# Substitutions in a minibinder against an SsgA family regulator

The target was an SsgA family sporulation/cell division regulator from Streptomycetaceae.

Target sequence: MDYRFYHYTTGVLRLPAPEGPVHVPTELRYSDADCLAVHMTFHVPGNPSVTWVFGWELLGEGTIHPAGEGDVRVAPAPDAPCDVDLLLRAPEGEVRVRYSARDLREFVGRVRAMSARSLSRMSQEADRELLDILEGA

Starting binder sequence: SLTLDEVIEKLSKKLGLPLYFKGEKGVKVFLVVINNFYEKGLITEEEYEEAKEAIREFLKEERRKRN

The two are predicted to dock like this:
Amino acid sequence: MDYRFYHYTTGVLRLPAPEGPVHVPTELRYSDADCLAVHMTFHVPGNPSVTWVFGWELLGEGTIHPAGEGDVRVAPAPDAPCDVDLLLRAPEGEVRVRYSARDLREFVGRVRAMSARSLSRMSQEADRELLDILEGA
Amino acid sequence: SLTLDEVIEKLSKKLGLPLYFKGEKGVKVFLVVINNFYEKGLITEEEYEEAKEAIREFLKEERRKRN
């Protein structure tokens, strides 16, 4: 899949002692073909990388107030006002990774700045298609 | 027929990509993603149509809740 740009950050996975905190290099990838989505890749040491696909707006909203439900939730960290907690729930377990809110906001801001016209067009086309789907073929 | 969550899970397993799309905002993102996957041949026509049917049922239920 061709990506328009990559944004790199590092999260912190909190583990109980003695292992302590683990740094998780993370890539946020954006493609014009999936202009409403982000491909977020986590590099947990000693494990294969994992990529999750979800709406990038969730990351922006999560820097301000709790956002998402179920398997992906993003919220300001209650004990660290400059950080955001990302909770990922998968069948094999769930993890909480903490990121700089500034880093996530920078990614979202870059998406909005680079894709404003494309986002408007794709959003309008998606809304029309949703109406077509609801009313039948 | 499968619910929206069940279709998303089915496609996630097929593609080896955890996909998350929830609620009214999520379904719009999901539609854009499955259009791209279908265009690229990553999902079949049957899977694409099944996903759109699940979207329709979700939208009907959300309209009902608003009333």

All structures and effects on binding described here came from computational prediction, and none was measured.

1. Val29Tyr, in the binder's second helix, was predicted to be strongly deleterious. The valine had rested against target Leu36, Ala37 and Gly55, whereas the variant could not be placed reliably on the target. The aromatic ring may have been too bulky for that site. The starting design remained the incumbent, the best design so far.

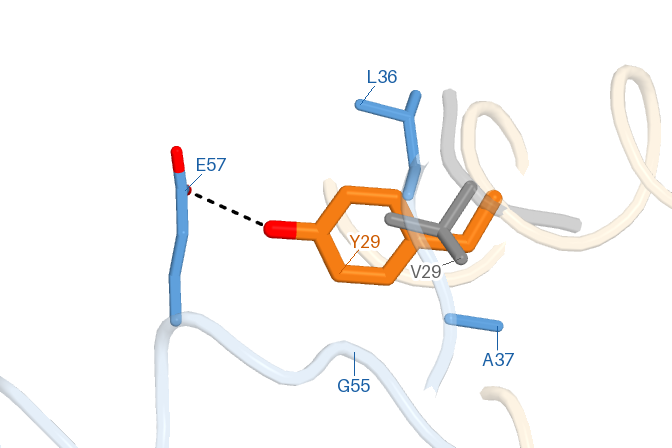
Val29Tyr near target Leu36, Ala37, Gly55 and Glu57, with the old side chain gray, the new one orange and target residues blue. The close-ups each come from a single predicted structure, whose polar contacts are dashed; only those that persist from model to model count as bonds in the text.

2. Asn36Ala, further along the same helix, ranked better and became the incumbent. Asparagine had touched target Ala33 and hydrogen-bonded to Asp34; alanine gave up the bond and simply lay against both. A compact side chain with good helix propensity may have been worth more here than the polar contact.

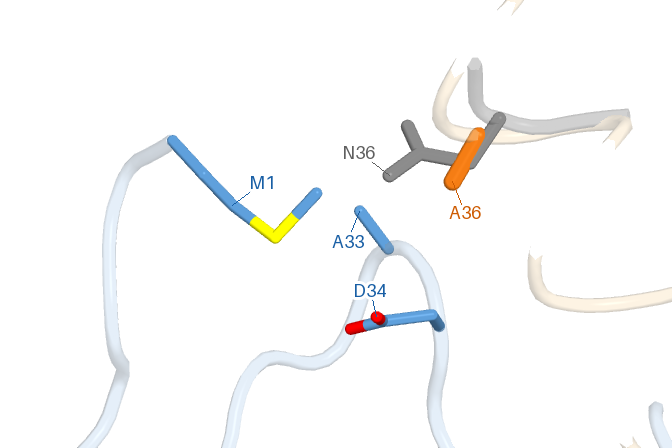
Asn36Ala with target Met1, Ala33 and Asp34.

3. The Phe37Val variant ranked worse and was dropped. The binder's phenylalanine, also in the second helix, had leaned on target Met1, but valine made no consistent contact with the target. It was probably too short to reach.

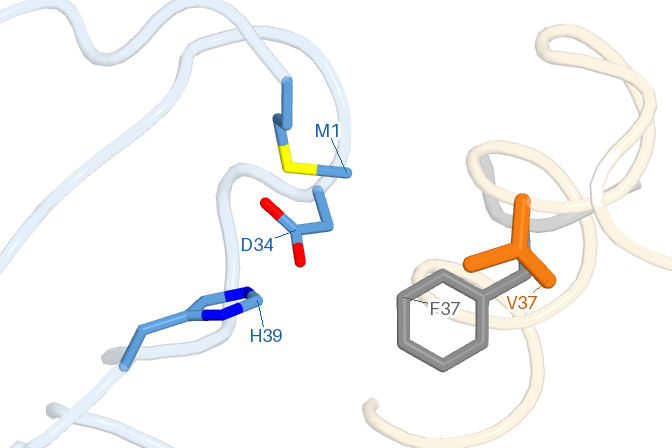
Phe37Val with target Met1, Asp34 and His39.

4. Val29Met ranked far worse than the incumbent. Methionine still met target Leu36 and Gly55 but lost Ala37. Binder Phe21 also came away from target Val53 and Phe54, and binder Val32 from target Leu36, suggesting that the longer side chain disturbed the packing around it.

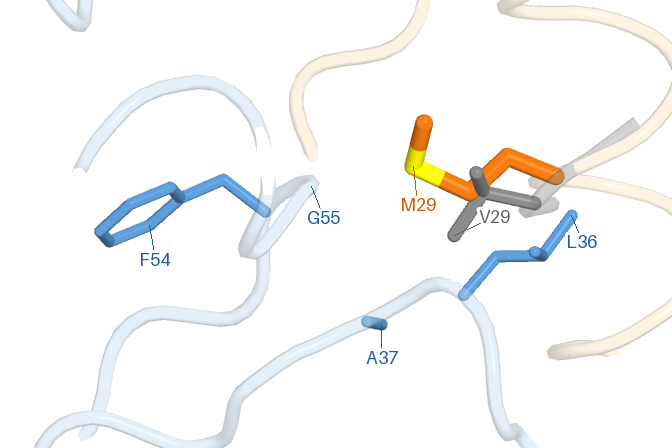
Val29Met with target Leu36, Ala37, Phe54 and Gly55.

5. Ala36Leu was predicted to be deleterious, so alanine stayed. Leucine kept the contacts with target Ala33 and Asp34 and added Met1, while binder Phe37 lost its own contact with that methionine. The larger side chain appeared to compete with its neighbour.

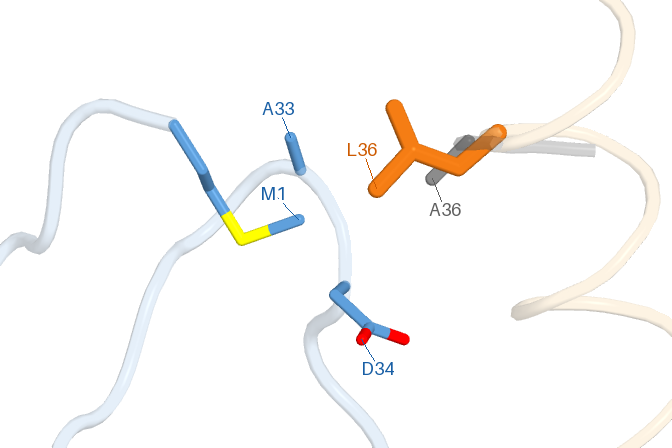
Ala36Leu with target Met1, Ala33 and Asp34.

6. With Lys28Leu, in the second helix, the design ranked far worse. The lysine had lain against target Leu36, Ser123, Ala126, Asp127 and Leu130, hydrogen-bonding to Ser123 and forming a salt bridge with Asp127. Leucine could offer hydrophobic packing but none of that polar chemistry, which may explain why no dependable binding arrangement emerged.

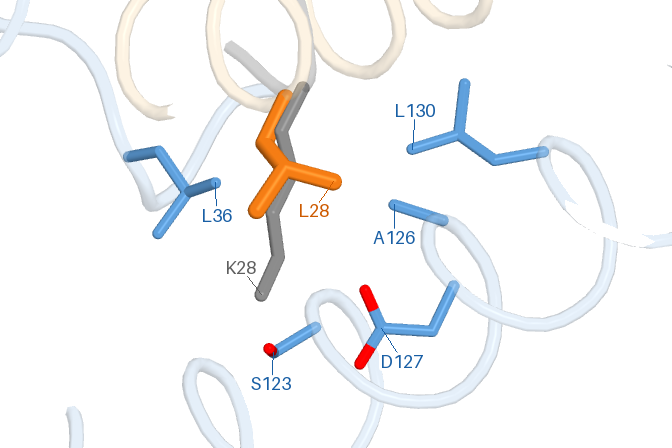
Lys28Leu with target Leu36, Ser123, Ala126, Asp127 and Leu130.

7. Val29Asn was predicted to be neutral and was not adopted. Asparagine only grazed target Leu36 and Gly55, while binder Val33 gained a contact with target Asp34. Since a polar residue close to valine in size was tolerated, compactness seemed to matter more here than hydrophobicity.

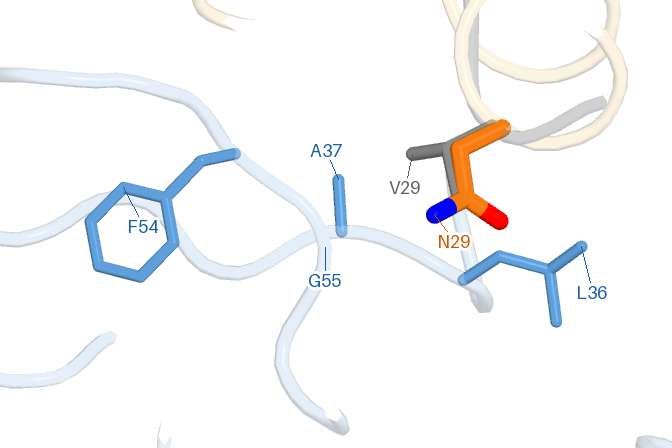
Val29Asn with target Leu36, Ala37, Phe54 and Gly55.

8. Tyr20Lys, in the loop before the binder's second helix, was predicted to be strongly beneficial and was carried forward. Tyrosine had touched target Phe54, Leu58, Glu69, Asp71 and Val72 and hydrogen-bonded to the Glu69 backbone. Lysine lay along Trp52, Asp71 and Val72, formed a salt bridge with Asp71, and kept the backbone hydrogen bond to Val53. Binder Lys22 also picked up target Gly70. A flexible hydrocarbon stem with a positive tip plausibly suited this mixed hydrophobic and acidic patch.

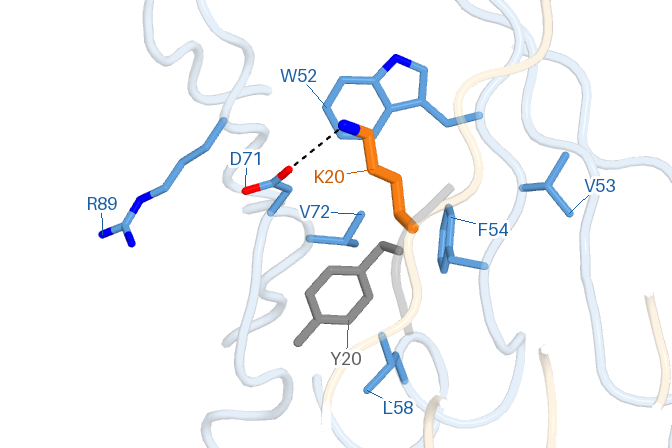
Tyr20Lys with target Trp52, Val53, Phe54, Leu58, Asp71 and Val72.

9. Pro18Lys, in the same loop, ranked better and gave the next incumbent. Lysine retained proline's contact with target Trp52 and its backbone hydrogen bond to Val53, adding a contact with Val50 and a backbone hydrogen bond to Thr51. Proline has no amide hydrogen to donate, so replacing it probably let the loop pair more fully with the target strand. Elsewhere, binder Leu42 reached target Met1 and binder Arg63 formed a salt bridge with target Glu135.

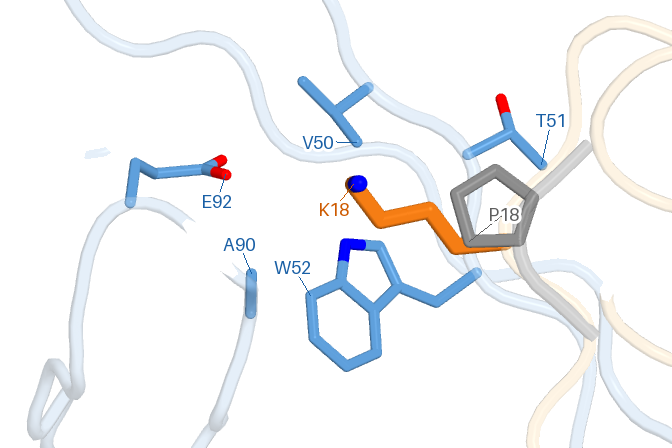
Pro18Lys with target Val50, Thr51 and Trp52.

10. Val29Trp ranked worse and was set aside. Tryptophan kept target Leu36 and Gly55, lost Ala37 and extended to Glu57 and Leu58, while binder Lys25 gained a salt bridge with target Glu57. These additions may have offset some crowding, which could explain why the penalty was milder than for tyrosine or methionine.

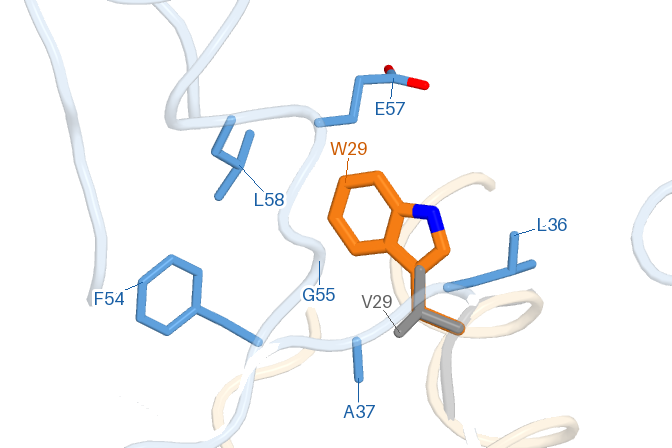
Val29Trp with target Leu36, Ala37, Gly55, Glu57 and Leu58.

11. Lys20Arg ranked about level with the incumbent, which kept its lysine. Arginine reproduced the packing against target Trp52, Asp71 and Val72, the backbone bond to Val53 and the salt bridge with Asp71. Either long, positively charged side chain apparently served.

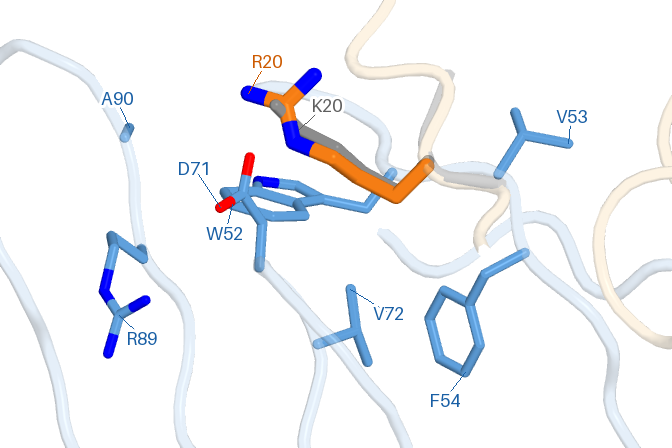
Lys20Arg with target Trp52, Val53, Asp71 and Val72.

12. The Lys28Val substitution was predicted to be highly deleterious. As with leucine, the binder's position on the target became uncertain. Both replacements removed the amino group that had engaged target Ser123 and Asp127, supporting the inference that this lysine was an anchor.

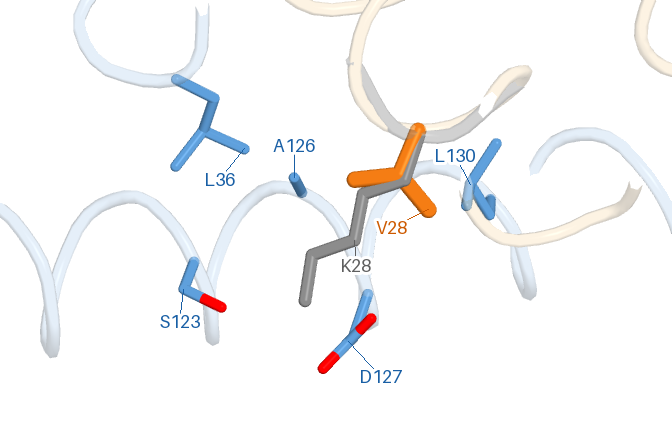
Lys28Val, with the variant laid onto the earlier design's pose, beside target Leu36, Ser123, Ala126, Asp127 and Leu130.

13. Arg63Met, in the binder's third helix, was predicted to be neutral and was not retained. Methionine preserved the contact with target Leu134 but not the salt bridge with Glu135, and binder Lys60 slipped off target Leu134. The salt bridge therefore seemed to contribute little.

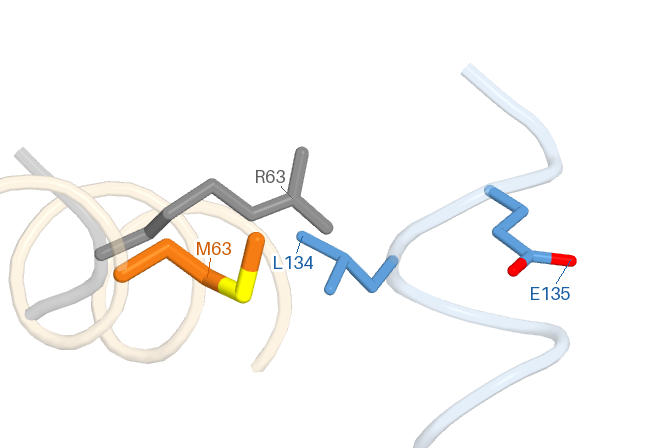
Arg63Met with target Leu134 and Glu135.

14. Lys52Tyr, also in the third helix, ranked far worse. Lysine had rested on target Ile133; tyrosine instead hydrogen-bonded to Glu57. Binder Lys28 lost its bond to the target Ser123 backbone, binder Lys60 left target Leu134, and binder Arg63 lost its salt bridge with target Glu135. Such scattered changes suggested that the binder had shifted as a whole.

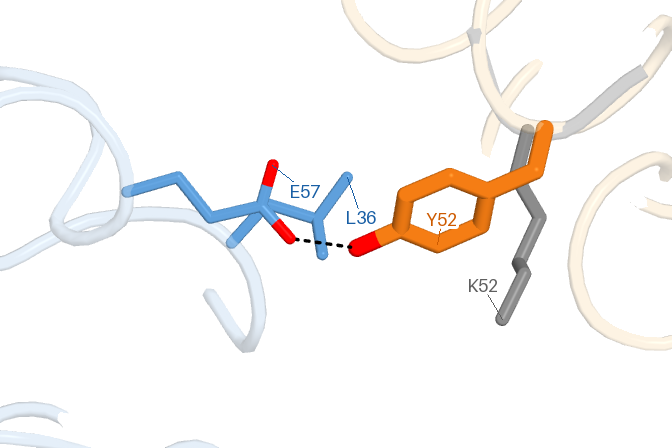
Lys52Tyr, with the old binder laid onto the new pose, beside target Leu36 and Glu57.

15. Lys52Asn was predicted to be strongly deleterious as well. Asparagine lost target Ile133 and found no lasting partner. Although binder Leu31 gained target Ala126, binder Phe21, Lys22 and Lys28 lost their respective contacts with target Phe54, Glu69 and the Ser123 backbone. Lysine's length or charge may have helped set the binder's orientation, though its modest contact with Ile133 did not by itself explain such large penalties.

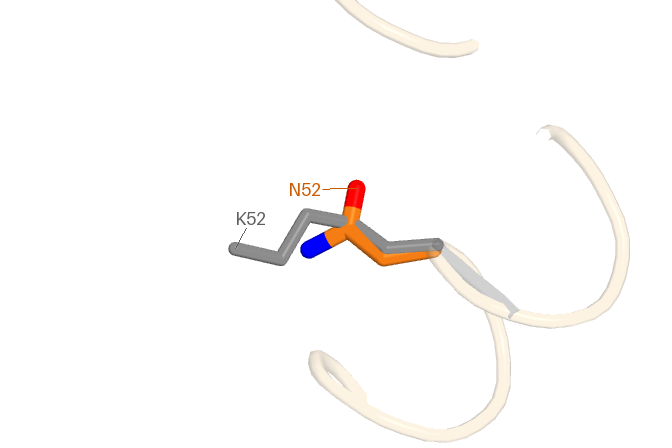
Lys52Asn, with the old binder laid onto the new pose and no target residue near enough to draw.

16. For Lys18Glu the prediction was neutral, and lysine stayed. Glutamate lost target Val50 but kept Trp52 and the backbone hydrogen bonds to Thr51 and Val53. Tolerance of a charge reversal suggested that the earlier gain at this position came from the backbone rather than from positive charge.

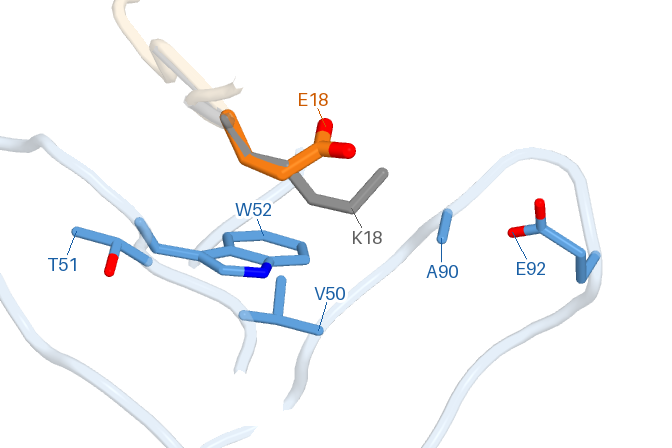
Lys18Glu with target Val50, Thr51 and Trp52.

17. Leu17Ile, in the same binder loop, ranked about the same as the incumbent and was not kept. Both isomers lay against target Thr51, so the position of the side-chain branch appeared unimportant.

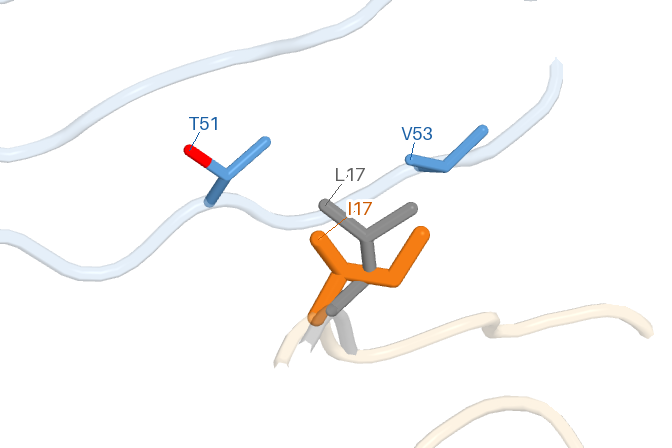
Leu17Ile with target Thr51 and Val53.

18. Lys60Ala, in the third helix, was predicted to be neutral, leaving the incumbent unchanged. Lysine had rested against target Leu134, which alanine only brushed. That contact seemed dispensable, perhaps because binder Leu59 and Arg63 also covered this target residue.

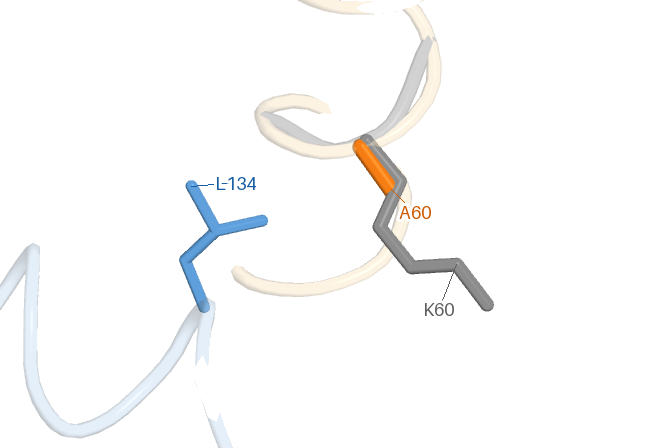
Lys60Ala with target Leu134.

19. Val33Ile, in the second helix, ranked far worse and was rejected. Valine had only skimmed target Asp34, Ala37 and Val53, whereas isoleucine pressed against Asp34 and Ala37. The extra carbon may have crowded a tight fit, but the contacts alone did not account for the size of the effect.

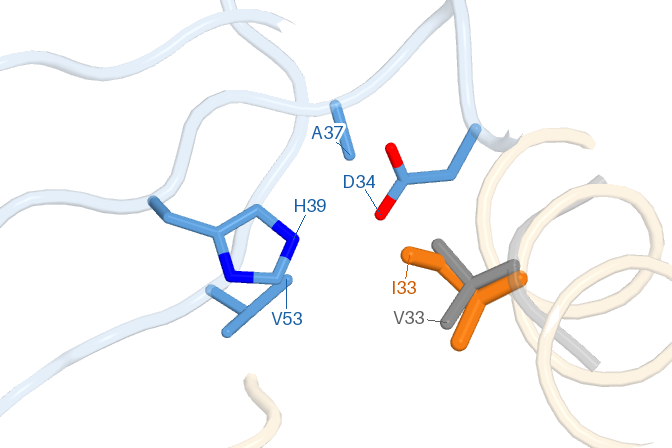
Val33Ile with target Asp34, Ala37, His39 and Val53.

The best design was therefore the ninth variant, carrying Pro18Lys + Tyr20Lys + Asn36Ala. It ranked far better than the starting design, and its interface was predicted with confidence.

Final binder sequence: SLTLDEVIEKLSKKLGLKLKFKGEKGVKVFLVVINAFYEKGLITEEEYEEAKEAIREFLKEERRKRN

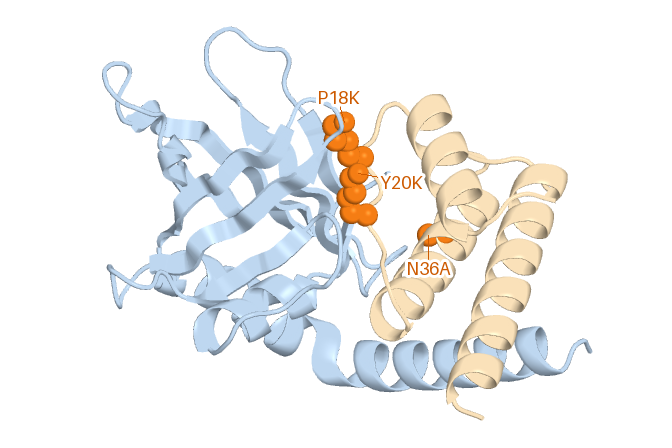
The final complex, with the target pale blue, the binder pale orange and the side chains changed from the start as orange spheres.

The predictions favored a binder loop whose backbone paired with target Thr51 and Val53. That called for a residue other than proline at binder position 18, where either charge served, and lysine or arginine at 20, facing target Trp52 and Asp71.

In the binder's second helix, they favored Lys28 against target Ser123 and Asp127, and the long reach of Phe37 toward target Met1. Between those positions, compact side chains did best: valine or asparagine at 29, valine at 33 and alanine at 36. In the third helix they favored Lys52 beside target Ile133, while binder positions 60 and 63 tolerated the changes tried. Binder Phe21, Leu31 and Leu59 supplied further hydrophobic contacts, but were never varied.

The changes to avoid, by these predictions, were replacing binder Lys28 or Lys52, shrinking Phe37, and adding bulk at 29, 33 or 36, even when the larger side chain touched more of the target.